# Nanobody Edits at the Surface of an IDEAL Domain-Containing Protein

How does a small protein hold on to a surface that is greasy in one place and charged in the next? The target here is an IDEAL domain-containing protein from Clostridium, and the sequence shown may be only one domain of it. The site combines strands, a helix and loops, and it sets aromatic and aliphatic side chains close to acids and lysines. A binder has to cover the nonpolar parts without leaving charged groups nearby short of partners.

Target sequence: MKFMKKEKINKFRINLGAIGREEDKVYIDVEYSDRKDNKVKVGFSIGIYEYGIVSYVVGYEIDVNLDEDIEEVLFDEARRLHENGYFYSALELFYEELDYLETM

The binder is a nanobody, a single antibody domain that makes contact mostly through three loops, CDR1, CDR2 and CDR3.

Starting nanobody: QVQLVETGGGLVQAGGSLRLSCATSGFRVSLNAVGWYRQAPGKERELVASIFILGITNYADSVKGRFTISRDNAKNTISLEMNSLKPDDTAVYYCNIIKSLFEPPENWGQGTQVTVSS

A model of the two together, with the target as the first chain:
Amino acid sequence: MKFMKKEKINKFRINLGAIGREEDKVYIDVEYSDRKDNKVKVGFSIGIYEYGIVSYVVGYEIDVNLDEDIEEVLFDEARRLHENGYFYSALELFYEELDYLETM
Amino acid sequence: QVQLVETGGGLVQAGGSLRLSCATSGFRVSLNAVGWYRQAPGKERELVASIFILGITNYADSVKGRFTISRDNAKNTISLEMNSLKPDDTAVYYCNIIKSLFEPPENWGQGTQVTVSS
């Protein structure tokens, strides 16, 4: 059986502060590849400092031209996702899971 | 314990269609990014279709427009509809959780063989 080949990964974190339930401290972890053919593979995860990563929210390829700073482009993409409610929705799903487990 | 059982593979002529199904347990499909990988003989396993927790989908360029991933949160299943199949689609197909685009998951089912004849 053959294994998938690992790629080089770059990372940075965006702190969102206290949002969501009970003022949990929340962050976005951004993982991305080196630029290749003006494209970068990127993944966005949301985490809560008390619990760690709670969801891998979305991942895809994004265009990053040679004259653009990669982390600046990806920070702006994270902002776009946040403004469209992606990270809030992921937190809500996590909190619903916690409530389910606590009532069992 | 995560368990993944892939079904629906088989032998099909080029241009034909198949629908794969993945029965999962040990995690909720609704709360995870999930997807389909494939591995052709002599090649590395590759991610071909993804569906994320909010319903966004993504596809490898080689399958865009031909494959459709879906999930059934109530049944905890993942499906892959494959149309306009080509001999190059011949592979063992696997479903799994996607925890990263960059690191493969550790646990795998047996997969289901898809063979496309010319």

Residue numbers count straight along each chain, not by an antibody scheme. Every structure and every outcome below is computed, and no experiment has yet checked any of them. Each round edits the running best, and its edits are carried forward only if they come out ahead together.

## Lysine for Arg28, tyrosine for Ser100

What if the nanobody takes lysine in place of Arg28 in CDR1 and tyrosine in place of Ser100 in CDR3? Arg28 forms a salt bridge with the target's Glu97, and Ser100 hydrogen-bonds to the target's Glu31.

The pair is predicted to impair binding, so the starting design remains the running best. Neither new side chain gets a dependable placement. Tyrosine is much bulkier than serine, which may be too much for this spot, but the two effects can't be separated.

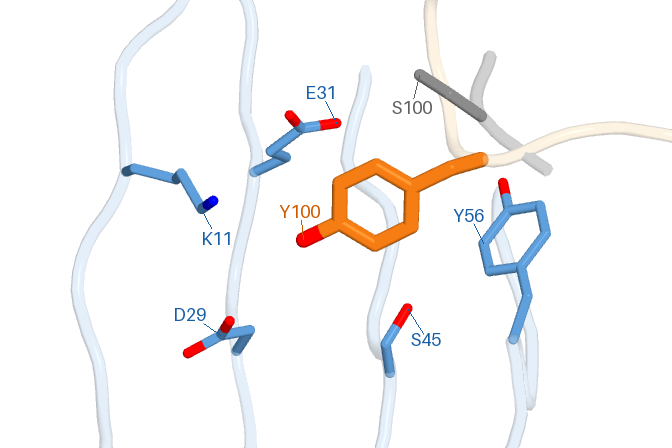
Tyrosine in place of Ser100, near the target's Glu31, Ser45 and Tyr56, with the old side chain in gray, the new one in orange and the target in blue. Each close-up shows one of several predicted models, with close polar atoms joined by dashes; only those that persist from model to model count as bonds in the text.

## Leucine for Ile56, phenylalanine for Leu101

Can two nonpolar residues be exchanged for other nonpolar ones? The edits are leucine in place of Ile56 in CDR2, which touches the target's Val58 and Tyr86, and phenylalanine in place of Leu101 in CDR3, which lies against the target's Tyr56 and Gly59.

Computed binding goes up, and both edits are carried forward. The nanobody shifts on the target. Leu56 keeps only Tyr86, Phe101 now meets Met1 and Lys41, and the nanobody's Pro104 trades Met4 for Phe3. The larger aromatic surface of Phe101 may help, though nothing here isolates it.

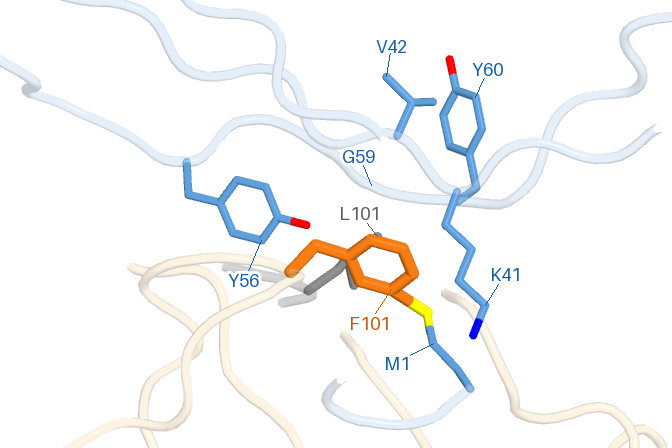
Phenylalanine in place of Leu101, with the target's Met1, Lys41, Tyr56 and Gly59.

## Tyrosine for Phe52, tryptophan for Phe101

Does a different aromatic residue do the same job? Tyrosine in place of Phe52 changes the CDR2 residue that lies along the target's strand from Tyr56 to Gly59. Tryptophan in place of Phe101 changes the new CDR3 contact with Met1 and Lys41.

The calculation puts this pair level with the running best, which therefore stays. Tyr52 keeps all four of its predecessor's contacts. Trp101 loses Met1 but touches Lys41, Gly59 and Tyr60, and its backbone hydrogen-bonds to Tyr56. Tyrosine and phenylalanine share a six-membered ring, which may be why so little changes at position 52.

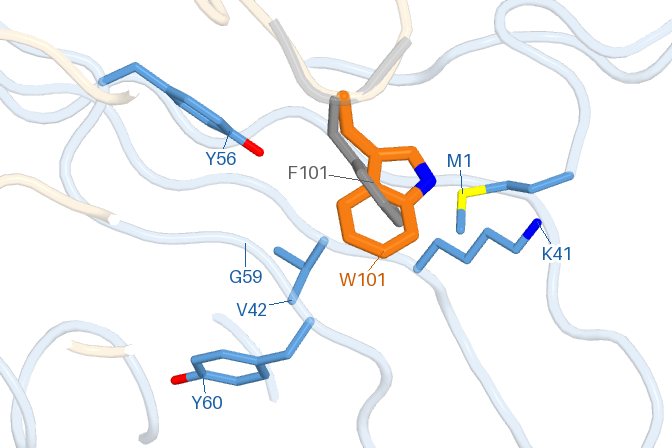
Tryptophan in place of Phe101, with the target's Lys41, Tyr56, Gly59 and Tyr60.

## Tyrosine for Arg28, tyrosine for Leu56

Could tyrosine serve at two edges of the interface at once? One edit is tyrosine in place of Arg28, the partner of the target's Glu97. The other is tyrosine in place of Leu56, which rests on the target's Tyr86.

This version is predicted to bind more weakly than the running best. Neither tyrosine settles into a reliable position. A likely factor is charge, since tyrosine can't replace arginine's salt bridge to an acid.

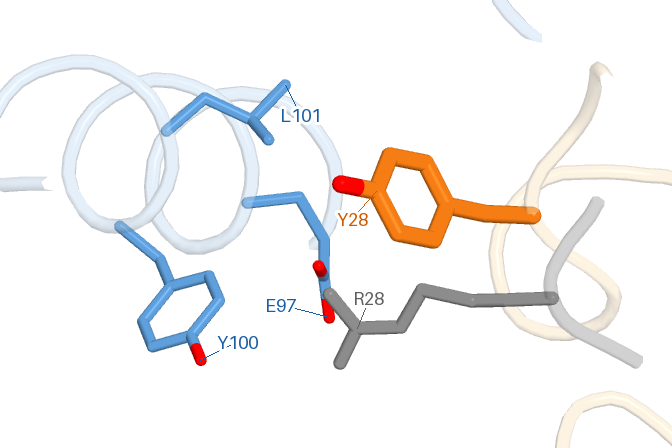
Tyrosine in place of Arg28, near the target's Glu97, Tyr100 and Leu101.

## Alanine for Leu56, glutamine for Ser100

What if one side chain shrinks while another grows? Alanine in place of Leu56 trims the contact with the target's Tyr86, and glutamine in place of Ser100 puts a longer polar group where serine hydrogen-bonds to Glu31.

The pair comes out behind in the prediction and is dropped. Both new residues are left without a trustworthy pose. Glutamine can still hydrogen-bond, so its greater size, rather than its polarity, may be the difficulty at position 100.

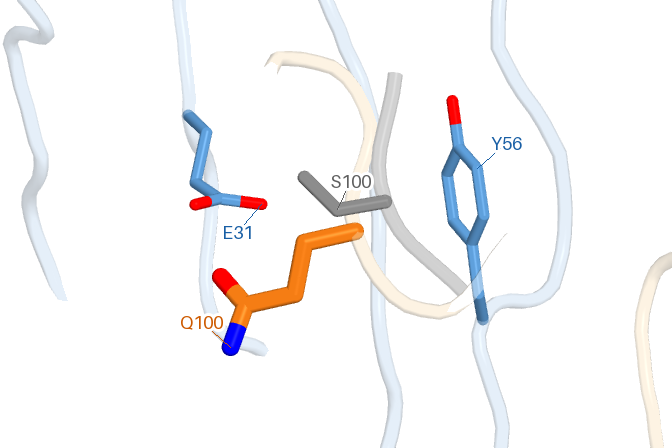
Glutamine in place of Ser100, with the target's Glu31 and Tyr56.

## Leucine for Ala33, arginine for Ser100

Would a positive charge beside the target's Glu31 pay off? Arginine in place of Ser100 supplies one. Alongside it comes leucine in place of Ala33, a CDR1 residue that only grazes the target's Tyr56.

Computed binding goes down, and by a wide margin. Again the model can't place either side chain with confidence. Both replacements are much larger than the originals, so crowding is a plausible cause, and arginine's favorable charge evidently doesn't make up for it.

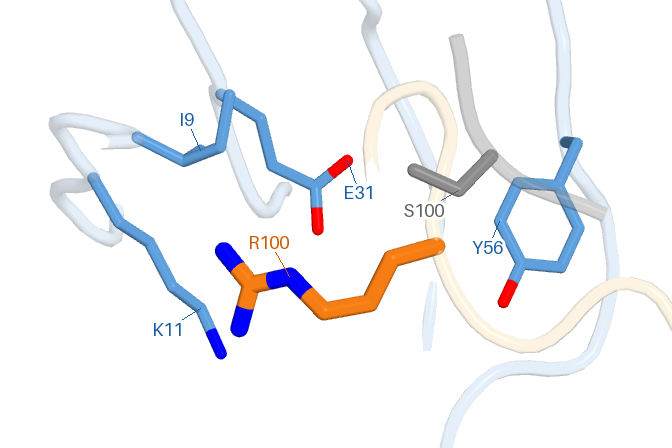
Arginine in place of Ser100, with the target's Ile9, Lys11, Glu31 and Tyr56.

## Aspartate for Leu56, glutamate for Ile98

Can acids replace greasy residues at this site? Aspartate in place of Leu56 sits by the target's Tyr86. Glutamate in place of Ile98, in CDR3, sits by the target's Tyr56.

The pair is favored by the calculation, and both acids join the running best. Asp56 still touches Tyr86 and now hydrogen-bonds to it as well, while Glu98 keeps its contact with Tyr56. The pose shifts, and Phe101 loses Met1 while Pro104 loses Phe3. The added hydrogen bond may explain part of the gain. What Glu98 contributes isn't clear from its contacts.

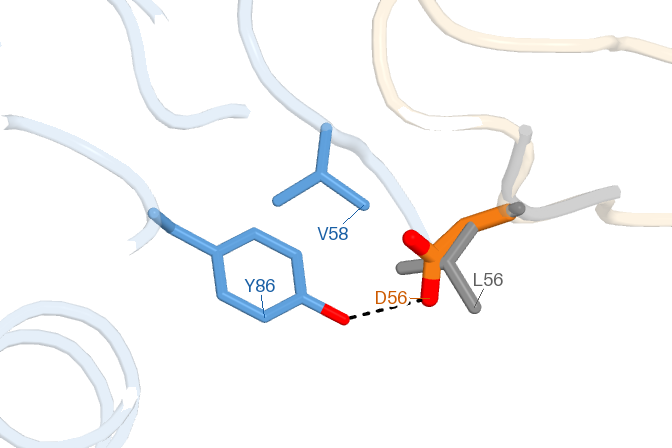
Aspartate in place of Leu56, with the target's Val58 and Tyr86.

## Arginine for Leu31, leucine for Phe52

What does a positive charge do near the target's helix? Arginine in place of Leu31 comes in CDR1, where leucine touches Leu93 and Glu97. Leucine in place of Phe52 removes the ring lying along Tyr56 to Gly59.

The double edit is strongly disfavored by the calculation. Neither replacement has a well-defined position. Leucine lacks phenylalanine's flat aromatic surface, which may weaken cover of the strand, but Arg31 could share the blame.

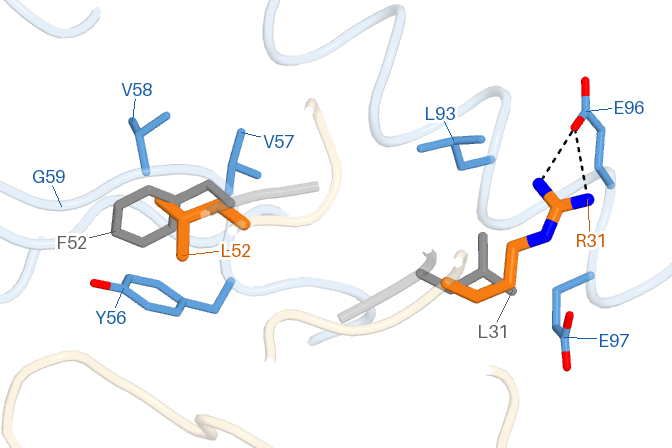
Leucine in place of Phe52 and arginine in place of Leu31, with the target's Tyr56, Val57, Val58, Gly59, Leu93 and Glu97.

## Proline for Arg28, glycine for Phe52

How much do these two side chains matter? Proline in place of Arg28 takes away the charge facing the target's Glu97, and glycine in place of Phe52 takes away the whole side chain over the strand.

Predicted binding is far weaker, and the running best is unchanged. No firm placement emerges for either residue. Glycine has nothing with which to cover Tyr56 through Gly59, a probable reason for at least part of the drop.

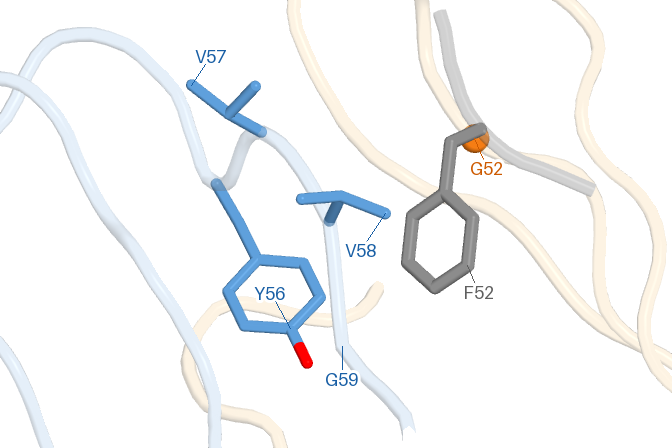
Glycine in place of Phe52, with the target's Tyr56, Val57, Val58 and Gly59.

## Isoleucine for Phe52, arginine for Phe102

Can a branched aliphatic residue stand in for the ring? Isoleucine in place of Phe52 asks that. Arginine in place of Phe102 changes a CDR3 residue with broad reach, touching the target's Glu7, Ile9, Glu31, Tyr32, Ser33 and Lys41.

This pair comes out far behind in the prediction, with both new side chains poorly defined. Isoleucine, like leucine, is nonpolar but not aromatic, which suggests that greasiness alone is not enough at position 52.

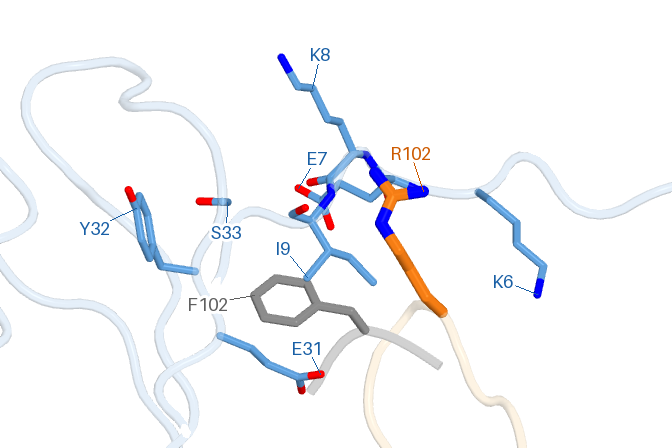
Arginine in place of Phe102, laid onto the earlier design's pose, with the target's Glu7, Ile9, Glu31, Tyr32 and Ser33.

## Isoleucine for Leu54, glutamine for Asn58

Are very conservative CDR2 changes safe? Isoleucine in place of Leu54 alters a residue touching the target's Tyr86 and Ser89. Glutamine in place of Asn58 lengthens one that touches the target's Tyr60.

The answer from the model is a large fall in computed binding. Ile54 keeps Tyr86 but loses Ser89, and Gln58 still meets Tyr60. One missing contact hardly accounts for so large a drop, and the rest goes unexplained.

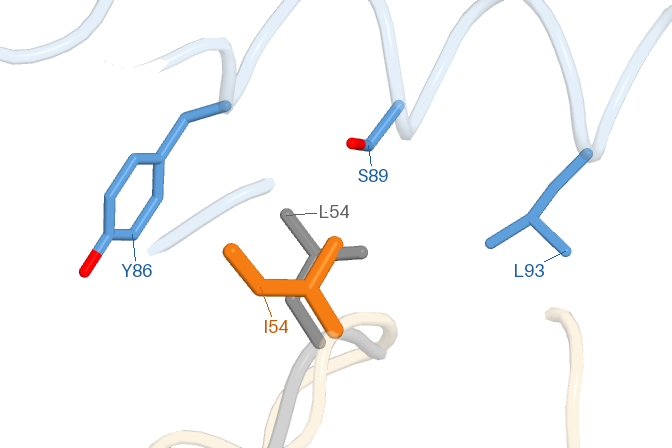
Isoleucine in place of Leu54, with the target's Tyr86, Ser89 and Leu93.

## Asparagine for Leu31, asparagine for Phe102

What if two greasy residues near acids become polar but uncharged? Asparagine in place of Leu31 faces the target's Leu93 and Glu97. Asparagine in place of Phe102 gives up a large ring that touches six target residues.

The pair is predicted to improve binding by a wide margin, and both asparagines are carried forward. Asn31 hydrogen-bonds to Glu97, and Asn102 hydrogen-bonds to Glu7 while touching Ile9. The nanobody's Phe101 gains Ile9, Glu31 and Tyr32, though it loses Tyr60 and its backbone bond to Tyr56, and Ser100 loses its bond to Glu31. Giving two acids hydrogen-bonding partners is a reasonable explanation, with the credit still shared.

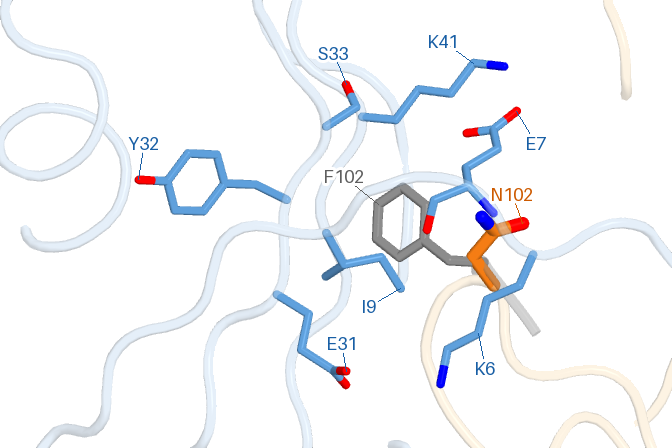
Asparagine in place of Phe102, with the target's Glu7, Ile9, Glu31, Tyr32, Ser33 and Lys41.

## Methionine for Arg28, phenylalanine for Glu98

Can nonpolar residues replace two charged ones? Methionine in place of Arg28 affects the salt bridge to the target's Glu97 and a contact with its Tyr100. Phenylalanine in place of Glu98 lies near the target's Tyr56.

The change is predicted to bind much more weakly. The model settles on no clear position for either residue. Methionine is uncharged and can't pair with Glu97, which probably contributes.

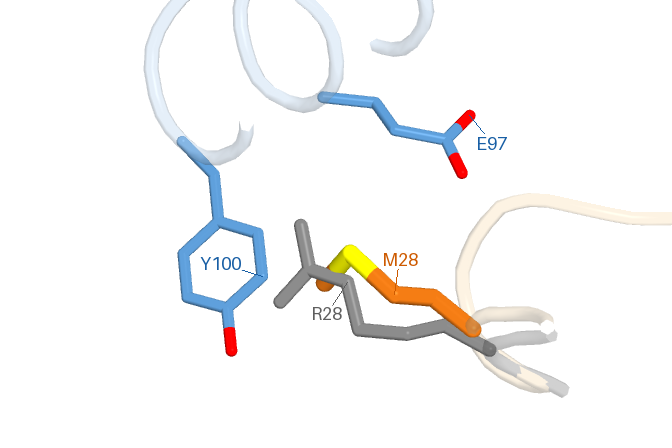
Methionine in place of Arg28, with the target's Glu97 and Tyr100.

## Tryptophan for Phe52, leucine for Glu106

If a ring suits position 52, does a bigger one suit it too? Tryptophan in place of Phe52 tests the strand from Tyr56 to Gly59. Leucine in place of Glu106 changes a CDR3 residue with no steady contact to the target.

It is disfavored by the calculation, and heavily. Neither side chain finds a dependable pose. Tryptophan's double ring may simply be too large for the space that phenylalanine fills.

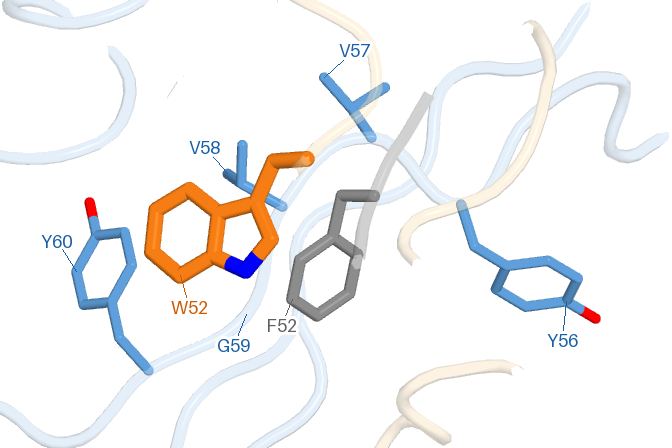
Tryptophan in place of Phe52, with the target's Tyr56, Val57, Val58, Gly59 and Tyr60.

## Leucine for Asn31, tryptophan for Phe101

What happens if position 31 turns greasy again? Leucine in place of Asn31 replaces the hydrogen-bonding partner of the target's Glu97. Tryptophan in place of Phe101 replaces a ring touching Ile9, Glu31, Tyr32, Lys41, Val42 and Gly43.

Computed binding drops far below the running best, even though both residues are clearly placed. Leu31 touches Leu93 and Glu97. Trp101's side chain hydrogen-bonds to the backbone of Glu31 and touches Tyr32, Ser33, Lys41 and Val42, but it no longer meets Ile9 or Gly43. Losing the hydrogen bond to Glu97 is one likely cost.

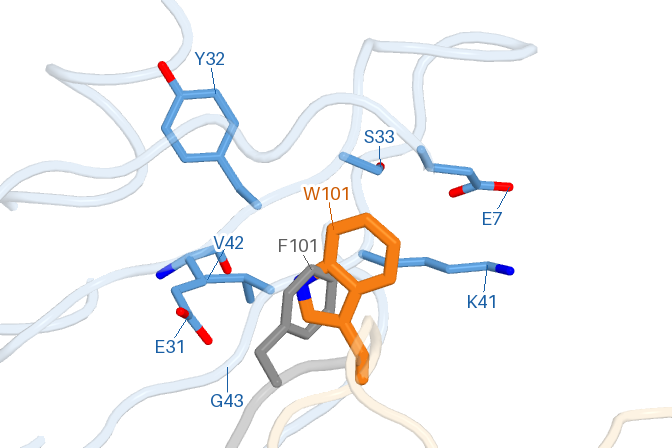
Tryptophan in place of Phe101, with the target's Glu31, Tyr32, Ser33, Lys41 and Val42.

## Tryptophan for Phe52, leucine for Asn102

Does tryptophan fare differently with another partner? Tryptophan in place of Phe52 returns, this time with leucine in place of Asn102, which hydrogen-bonds to the target's Glu7 and touches Ile9.

Once more the design comes out far behind in the prediction, with no reliable placement for either residue. Leucine has no polar group to offer Glu7, a plausible loss on top of tryptophan's bulk.

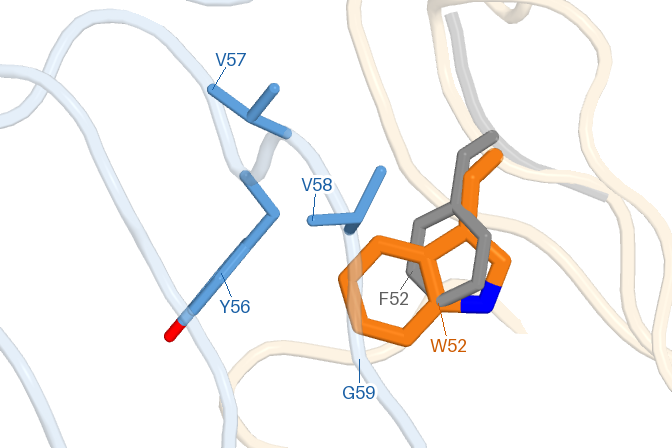
Tryptophan in place of Phe52, with the target's Tyr56, Val57, Val58 and Gly59.

## Leucine for Phe52, lysine for Ser100

And leucine at position 52, with a different companion? Leucine in place of Phe52 is joined by lysine in place of Ser100, which now makes only light contact with the target's Glu31, Ser45 and Tyr56.

The pair is predicted to impair binding severely. Both residues lack a convincing pose. Leucine's missing ring fits the result, as it did beside Arg31, and lysine adds length where serine is small.

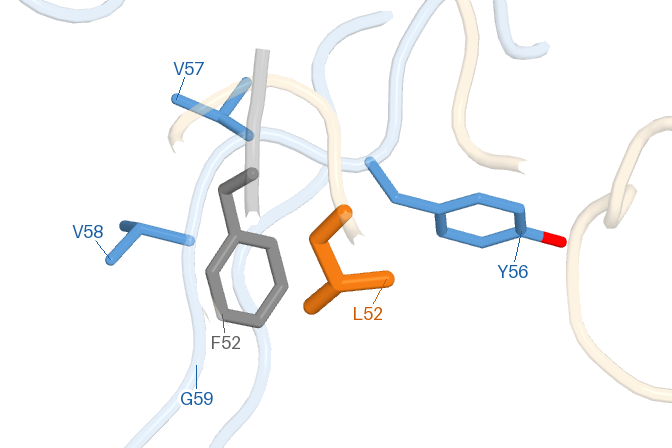
Leucine in place of Phe52, with the target's Tyr56, Val57, Val58 and Gly59.

## Leucine for Arg28, tryptophan for Asp56

Can greasy contact make up for lost polar bonds? Leucine in place of Arg28 gives up the salt bridge to the target's Glu97. Tryptophan in place of Asp56 gives up the hydrogen bond to Tyr86, where aspartate also touches Val58.

The calculation says no, by a large margin. Leu28 still touches Glu97 and Tyr100, and its backbone hydrogen-bonds to Glu97. Trp56 touches Val58 and Tyr60 but not Tyr86. The loss of charge pairing and of a polar bond fits the drop, though the two can't be weighed separately.

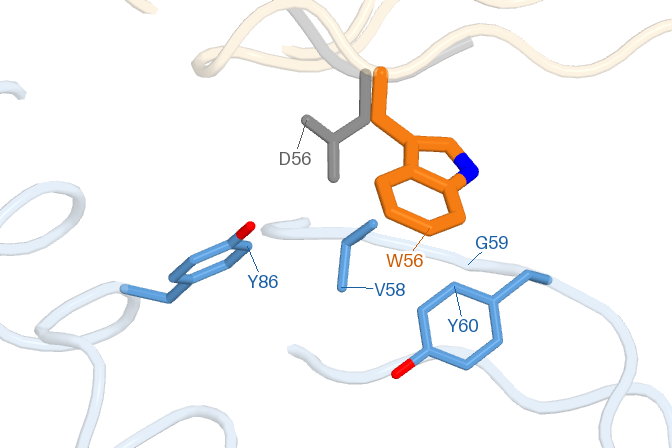
Tryptophan in place of Asp56, with the target's Val58, Gly59, Tyr60 and Tyr86.

## Which design stands at the end?

The best design overall is the one that gained the two asparagines. It differs from the start by Asn31, Asp56, Glu98, Phe101 and Asn102, and is predicted to bind far more tightly than the starting nanobody.

Final nanobody: QVQLVETGGGLVQAGGSLRLSCATSGFRVSNNAVGWYRQAPGKERELVASIFILGDTNYADSVKGRFTISRDNAKNTISLEMNSLKPDDTAVYYCNIEKSFNEPPENWGQGTQVTVSS

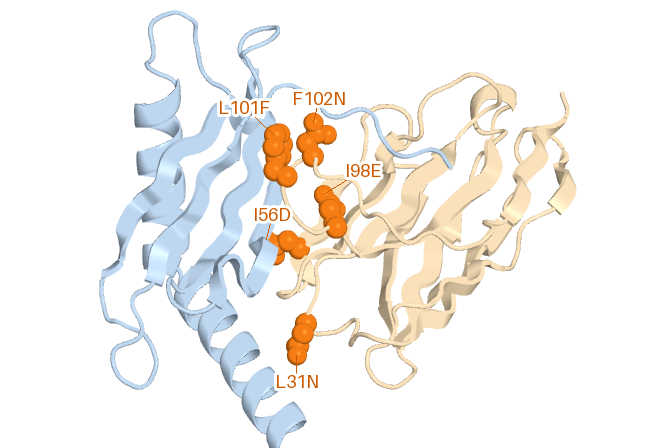
The whole final complex, with the target in pale blue, the nanobody in pale orange and the side chains that differ from the start as orange spheres.

## What does this target want from a binder?

The predictions favor an aromatic ring of phenylalanine's size at nanobody position 52, over the target's Tyr56 to Gly59. Tyrosine comes out level in its one round, while leucine, isoleucine, glycine and tryptophan all fall far behind, always with a second edit present.

Near the target's acids, they favor side chains that can pair with them. Arg28 suits Glu97, and all five replacements tried there lose, even lysine, so positive charge alone may not be enough. Asparagine at 31 and 102 suits Glu97 and Glu7, though the two arrived together. Aspartate at 56 suits Tyr86 better in the model than the bulky or purely nonpolar side chains tried after leucine.

Phenylalanine is the favored choice at 101, where tryptophan is level once and far behind once, the second time beside Leu31. Position 100 seems to want something small, since tyrosine, glutamine, arginine and lysine all lose there. Leu54, Asn58 and Ala33 are best left alone on this evidence, which is one paired round each.

What to avoid, then, is bulk at 100, a missing or oversized ring at 52, and greasy side chains where an acid needs a partner. One weak point remains untried: the nanobody's Asp61 sits close to the target's Glu61, and like charges repel.